Substitutions in a nanobody directed at a LytTR family protein

The target was a LytTR family DNA-binding domain-containing protein from Erythrobacteraceae. Every structure and binding effect described here was computed, and none was measured.

Target sequence: MSPVRGDDTVRPKAAKLIYRLRTAIGSDLIALEMEDHYVRAHTVLGSELVLMRMRDAVAELDSLEGEQVHRSWWVARDSVTGVKRDGRNVRLQLEGGLEAPVARARLAELKQAGWL

Starting nanobody: QVQLQESGGGLVQAGGSLRLSCAASGSDPLSRVRGWYRQAPGKLRELVAAISRRGRTNYADSVKGRFTISRDNAKNTVYLQMNSLKAEDTAVYYCNAFQYEDGELQDYWGQGTQVTVSS

Backbone model:
């Protein structure tokens, strides 16, 4: 799985999940979206279904700044372009015009963490 | 939806310079612009340079050190500064944006601007 052979120099490593994605969709992750038994990874170049549970996918992103903002959505911090509010219904606006819902139970924590 | 208008192409001598501009309009246009591609006759369209929201850049190997991509958020414009131009840089240059629609990524292209590099 690792492309590195015999080279001990320190290199920044991409999050483990990135190595599961086709090269054609790149590594600029916007969000993960739960879809049945799959997780859909959205990047700036495309999307791909990965057969894994959301919990396991999010665990593979611990080196990338982001938050699971909803039981079905993890969002990369750098992908957020705005916040849309309609009463207590909050959605994050993301690169490429994607939107992720924010679970009401997460609103206080995410506001304290500077996401909202 | 995003609309893209390229400008700045033209005829230039080898070793010369051009600056391409991509003006983006529509809803939140710069969150959707990826960068520049080019297509020479008989060849596939290829990435030239990309820029992320945070300013991270990525370049094709053939243009590294000669081309610079940049962004002006106030003008909703992405630029490609092309220096030390070579005949093999001759192509139609396209600004590219993307948008997710119904969960599927859609590419949007400008009309393109011709760059011709004479020997």
């Amino acid at each position: 799985m690792s492309p590195v052979r015999g080279d001990d120099t320190v290199r920044p490593k991409a999050a483990k999940l990135i190595y599961r994605l086709r090269t054609a969709i790149g590594s600029d992750l916007i969000a993960l979206e739960m879809e049945d038994h799959y997780v859909r990874a959205h990047t700036v170049l495309g999307s791909e279904l990965v057969l894994m549970r959301m919990r396991d996918a999010v665990a593979e992103l611990d080196s990338l700044e982001g938050e699971q903002v909803h039981r079905s959505w993890w969002v990369a911090r750098d992908s957020v372009t705005g916040v849309k509010r309609d009463g207590r219904n909050v959605r994050l606006q993301l690169e490429g015009g994607l939107e992720a819902p924010v679970a009401r139970a997460r609103l206080a924590e995410l506001k304290q963490a500077g996401w909202l | 939806q995003v609309q893209l208008q390229e400008s700045g192409g033209g005829l230039v001598q080898a070793g010369g310079s051009l600056r391409l501009s991509c003006a983006a309009s529509g809803s939140d246009p710069l969150s959707r612009v990826r960068g520049w591609y080019r297509q020479a006759p008989g060849k596939l369209r290829e990435l030239v340079a990309a820029i992320s929201r945070r300013g991270r850049t990525n370049y094709a190997d053939s243009v590294k050190g000669r081309f610079t991509i940049s962004r002006d958020n106030a003008k909703n414009t992405v630029y490609l500064q092309m220096n030390s131009l070579k005949a093999e840089d001759t192509a139609v240059y396209y600004c590219n944006a993307f948008q997710y629609e119904d969960g599927e990524l859609q590419d949007y292209w400008g009309q393109g601007t011709q760059v011709t590099v004479s020997s």

Residues are numbered sequentially along each chain, without an antibody numbering scheme, and all substitutions are in the nanobody.

The starting design, which served as the first working design, used all three binding loops. In CDR1, Ser31 touched target Thr81 and Gly96, while Arg34 hydrogen-bonded to the backbone of target Val44. In CDR2, Arg53 bonded to the backbone of target Asp78 and Val80, and Arg54 and Arg56 formed salt bridges with target Asp78 and Asp28, respectively. In CDR3, Phe98 lay against target Ile30, Val44, Glu95 and Gly96, and Leu105 against target Leu45 and Gly46. Tyr100 rested on target His42 and Leu98 and bonded to the backbone of target Thr43, Gly46 and Gly96.

1. As far as predicted binding went, Arg34→Tyr, Phe98→Ile, Gly103→Pro and Leu105→Met were together strongly detrimental. The candidate could not be placed reliably on the target. Losing the Arg34 hydrogen bond or the broad Phe98 ring may have contributed, but neither effect was isolated.

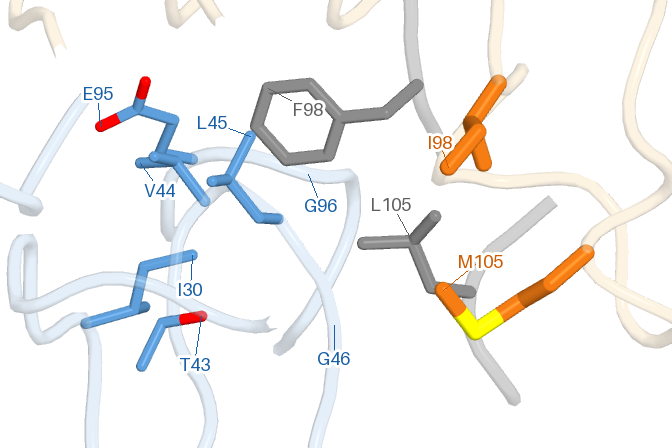
Leu105→Met and Phe98→Ile near target Ile30, Val44, Leu45 and Gly96, with old side chains gray, new ones orange and target residues blue. Only one of the repeated predictions is pictured each time, with dashes for its possible hydrogen bonds; some don't hold up in repeat predictions, and the text doesn't count them.

2. The computed effect of Ser31→Ala, Arg54→Gln, Phe98→Ile and Gln99→Glu, judged against the working design, was a large reduction in binding. No dependable pose emerged. Neutral glutamine could not reproduce the salt bridge to target Asp78, and the Phe98 ring was again absent.

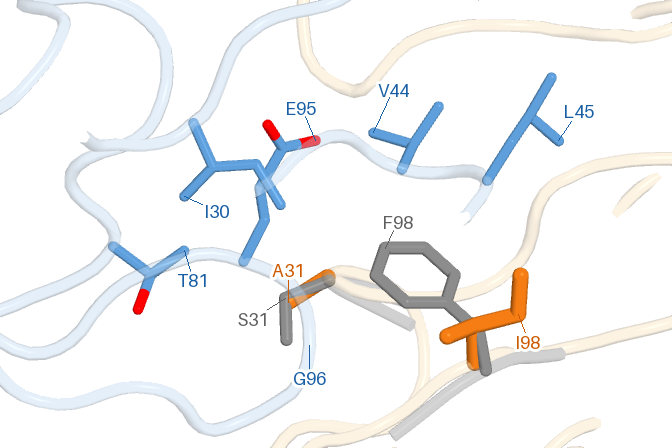
Phe98→Ile and Ser31→Ala, overlaid on the earlier pose, near target Val44, Thr81 and Gly96.

3. The Ser31→Asn, Ser52→Thr candidate underperformed the working design in predicted binding. Ser31 had touched target Thr81 and Gly96, whereas Ser52 had no persistent partner. The new pose was uncertain, leaving the decline unexplained.

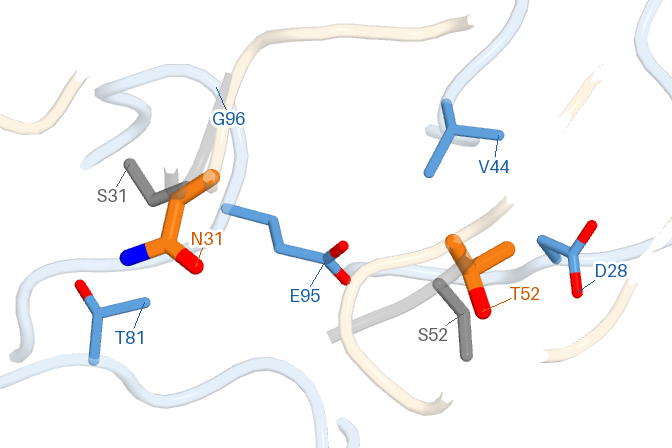
Ser31→Asn and Ser52→Thr near target Val44, Thr81, Glu95 and Gly96.

4. For modelled binding, Ser31→Ala, Arg54→Tyr, Phe98→His and Tyr100→Phe were highly unfavorable. The complex was poorly defined. The set removed the charge paired with target Asp78, a tyrosine hydroxyl and some nonpolar surface facing target Val44, any of which might have mattered.

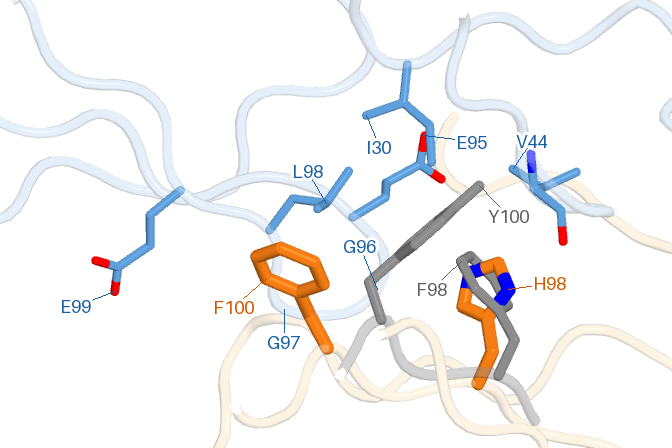
Tyr100→Phe and Phe98→His, overlaid on the earlier pose, near target Ile30, Val44, Gly96 and Leu98.

5. The predicted effect of Arg53→Asn and Glu104→Arg was a large improvement, and this candidate became the working design. Asn53 gave up the bond to target Asp78, kept that to target Val80, and added one from its own backbone to target Glu95. Tyr100 gained packing against target Gly46. A shorter side chain may have fitted better at position 53, although the charge reversal at 104, which had no lasting contact, could also have helped.

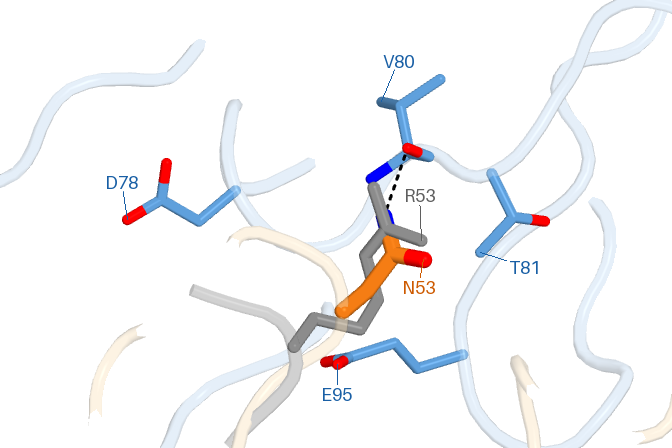
Arg53→Asn near target Asp78, Val80, Thr81 and Glu95.

6. The candidate carrying Arg32→Tyr, Asn53→Lys, Arg54→Tyr and Tyr100→Ser fell far below the working design in computed binding. Its position on the target was unresolved. Serine lacked the ring that had covered target His42 and Leu98, and lysine returned a long, positive side chain to position 53; both were plausible liabilities.

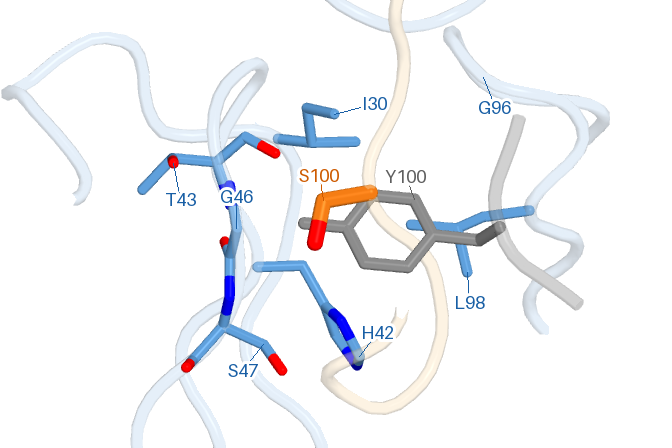
Tyr100→Ser, overlaid on the earlier pose, near target His42, Gly46, Gly96 and Leu98.

7. In terms of expected binding, Val33→Ile, Asn53→Asp, Asn58→Val and Leu105→Arg were beneficial, and all were retained. The pose shifted. Ile33 reached target Val44 and Gly96, which valine had not, and Val58 grazed target Asp28, Val44 and Leu45. Asp53 now bonded to the backbone of target Gly96, and Arg105 replaced leucine's packing with a bond to the backbone of target Leu45.

Elsewhere, Ser31 lost its contacts and Arg34 its hydrogen bond, while framework Leu47 met target Leu45, and Ser52 packed against target Val44 and bonded to target Glu95. Better burial of that valine may have outweighed the losses.

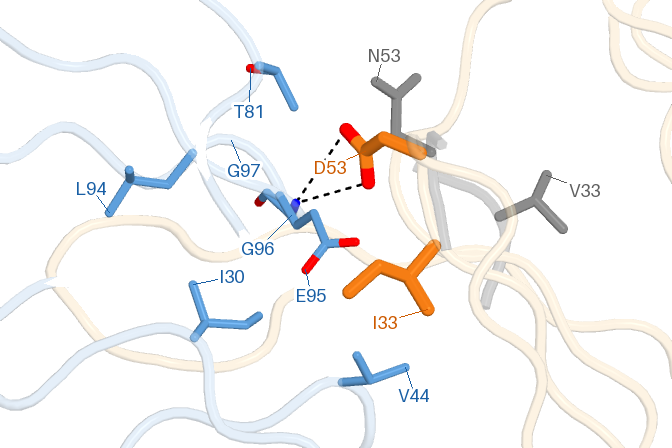
Asn53→Asp and Val33→Ile near target Val44, Glu95 and Gly96, with the previous nanobody overlaid on the new pose.

8. The modelled effect of Ser31→Asn, Ser52→Thr, Gly55→Arg and Phe98→Thr was an improvement, giving a new working design. Thr52 preserved serine's contacts, and Val58 settled against target Asp28 and Val44. Yet Asn31, Arg55 and Thr98 had no stable partners, the Phe98 packing disappeared, and Tyr100 lost its bonds to target Thr43 and Gly46. The contacts therefore did not readily explain the gain. The first two substitutions had been unfavorable in candidate 3, suggesting that their effect depended on the pose or the accompanying changes.

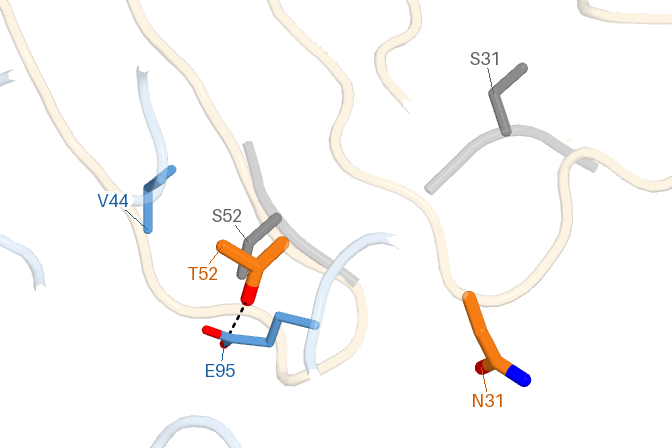
Ser52→Thr and Ser31→Asn with target Val44 and Glu95.

9. The Arg32→Lys, Ile33→Met, Thr52→Asp, Asp53→Leu candidate greatly underperformed the working design in predicted binding. No trustworthy arrangement was found. Aspartate at 52 would probably repel target Glu95, threonine's hydrogen-bond partner, while leucine at 53 offered no polar side chain to the backbone of target Gly96.

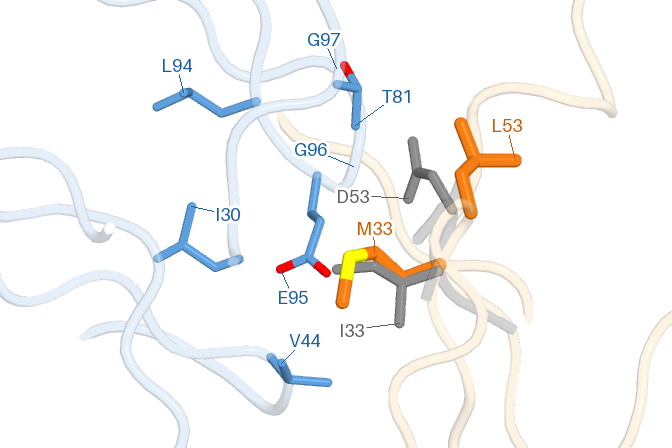
Ile33→Met and Asp53→Leu, overlaid on the earlier pose, near target Val44, Glu95 and Gly96.

10. As far as computed binding went, Asp28→Asn, Arg54→Gly and Tyr100→Phe were beneficial and were carried forward. Phe100 lost tyrosine's hydrogen bond to target His42 but kept the ring packing and the backbone bond to target Gly96. Gly54 surrendered arginine's bonds to the backbone of target Asp78 and Val80, and nanobody residue 28 remained out of contact. Arg105 gained bonds to target Gly46 and Ser47, perhaps because removing the hydroxyl made room.

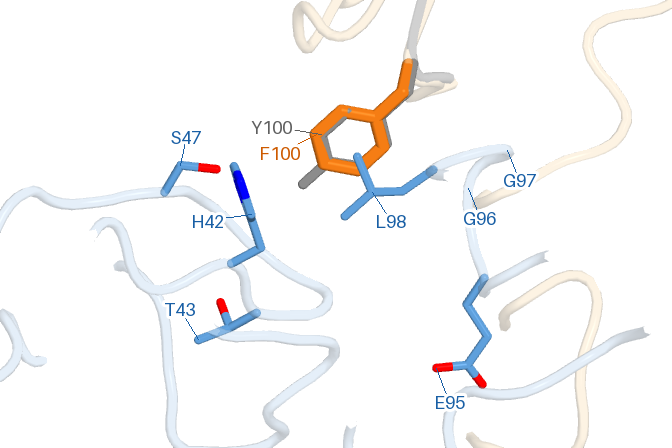
Tyr100→Phe near target His42, Ser47, Gly96 and Leu98.

11. Judged against the working design, the expected effect of Arg32→Phe, Asp53→Thr, Arg55→Lys and Val58→Thr was a large reduction in binding. The nanobody moved, Phe32 abandoned arginine's contact with target Gly96 and Gly97, and Thr58 left target Asp28 and Val44. Thr53 bonded to target Glu95 instead of Gly96, while Thr52 lost its bond to that glutamate and Arg56 its bond to target Leu29. The new bonding evidently failed to compensate.

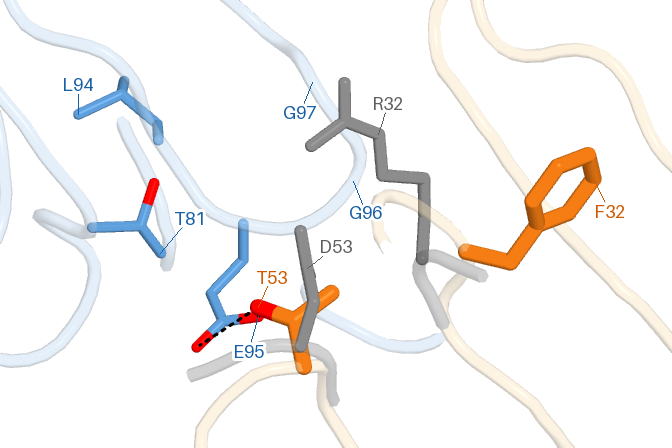
Asp53→Thr and Arg32→Phe near target Glu95, Gly96 and Gly97.

12. The Asp53→Tyr, Arg105→Asn candidate trailed the working design by a wide margin in modelled binding. Its pose was unreliable. Arg105 had bonded to target Ser47 and the backbone of target Thr43, Val44 and Gly46, a span probably beyond asparagine. Tyrosine may also have crowded position 53.

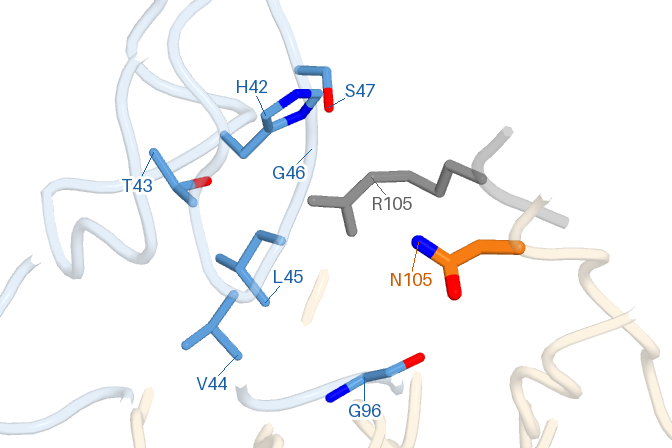
Arg105→Asn, overlaid on the earlier pose, near target Thr43, Val44, Gly46 and Ser47.

13. For predicted binding, Ile33→Asn, Thr52→Arg, Arg56→Tyr and Arg105→Ser were severely detrimental. No clear binding mode resulted. Polar or bulky groups replaced two side chains covering target Val44, tyrosine could not keep the Arg56 salt bridge to target Glu95, and serine presumably lacked the reach of Arg105.

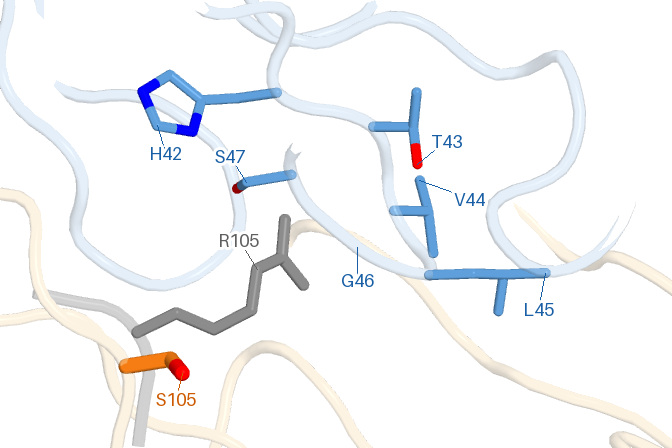
Arg105→Ser, overlaid on the earlier pose, near target Thr43, Val44, Gly46 and Ser47.

14. The computed effect of Arg55→Val and Val58→Gly was a large reduction in binding. Glycine lost the packing against target Asp28 and Val44, and distant Arg105 lost its bonds to target Gly46 and Ser47. Because Arg55 had only brushed target Glu95, position 58 seemed the likelier cause, although the lost charge may have contributed.

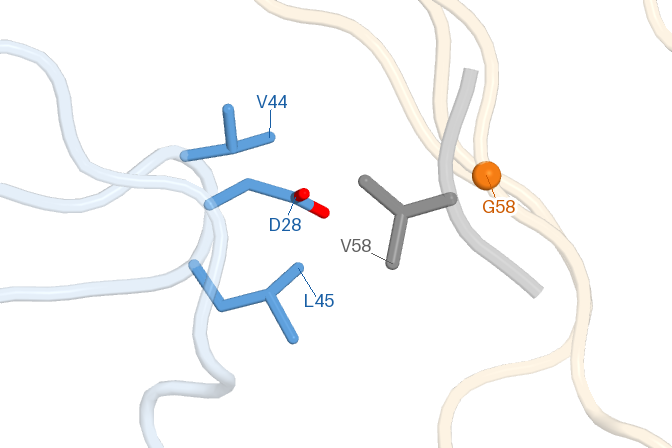
Val58→Gly near target Asp28, Val44 and Leu45.

15. The Arg56→Tyr, Val58→Ser, Phe100→Ser candidate was predicted to bind far more weakly than the working design. Its placement remained uncertain. The salt bridge to target Glu95 was no longer possible, and the small serines probably left target Val44, His42 and Leu98 less well covered.

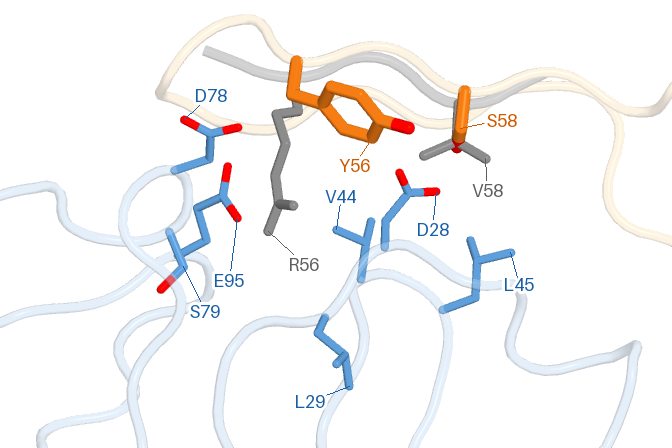
Arg56→Tyr and Val58→Ser, overlaid on the earlier pose, near target Asp28, Leu29, Val44 and Glu95.

16. In terms of modelled binding, Ile33→Leu, Val58→Asn and Phe100→Gln were strongly detrimental. No convincing complex was obtained. Polar amides probably substituted poorly for valine against target Val44 and for the ring against target His42 and Leu98; the effect of leucine's different branching could not be separated.

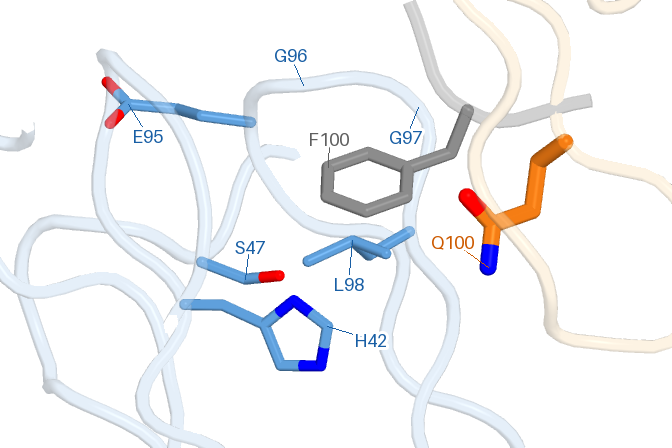
Phe100→Gln, overlaid on the earlier pose, near target His42, Gly96 and Leu98.

The best design overall was candidate 10, which combined the substitutions of candidates 5, 7, 8 and 10, with Asp superseding Asn at position 53. Its interface was modelled with confidence, and its predicted binding far exceeded that of the starting design.

Final nanobody: QVQLQESGGGLVQAGGSLRLSCAASGSNPLNRIRGWYRQAPGKLRELVAAITDGRRTVYADSVKGRFTISRDNAKNTVYLQMNSLKAEDTAVYYCNATQFEDGRRQDYWGQGTQVTVSS

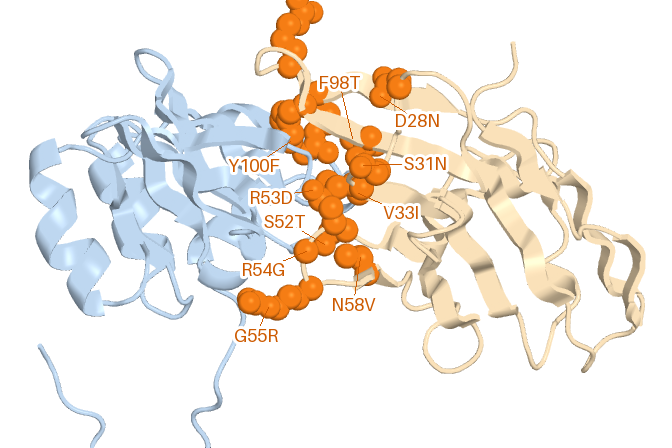
The final complex, with the target pale blue, the nanobody pale orange and side chains that differ from the start as orange spheres.

The predictions favored a binder that gripped two target segments, His42 to Ser47 and Glu95 to Leu98. Compact, branched side chains at nanobody positions 33, 52 and 58 covered target Val44, with Leu47 against target Leu45. An aromatic ring at 100 lay on target His42, Gly96 and Leu98 and needed no hydroxyl. Polar contacts completed the interface: Thr52 and Arg56 engaged target Glu95, Asp53 bonded to the backbone of target Gly96, Arg32 rested on target Gly96 and Gly97, and Arg105 reached along target Thr43 to Ser47.

The predictions disfavored candidates with bulky residues at 53, polar residues or glycine at 58, no ring at 100, or replacements for the arginines at 32, 56 and 105 once these were in place. Because substitutions were always made in groups, these preferences remained inferences about each position.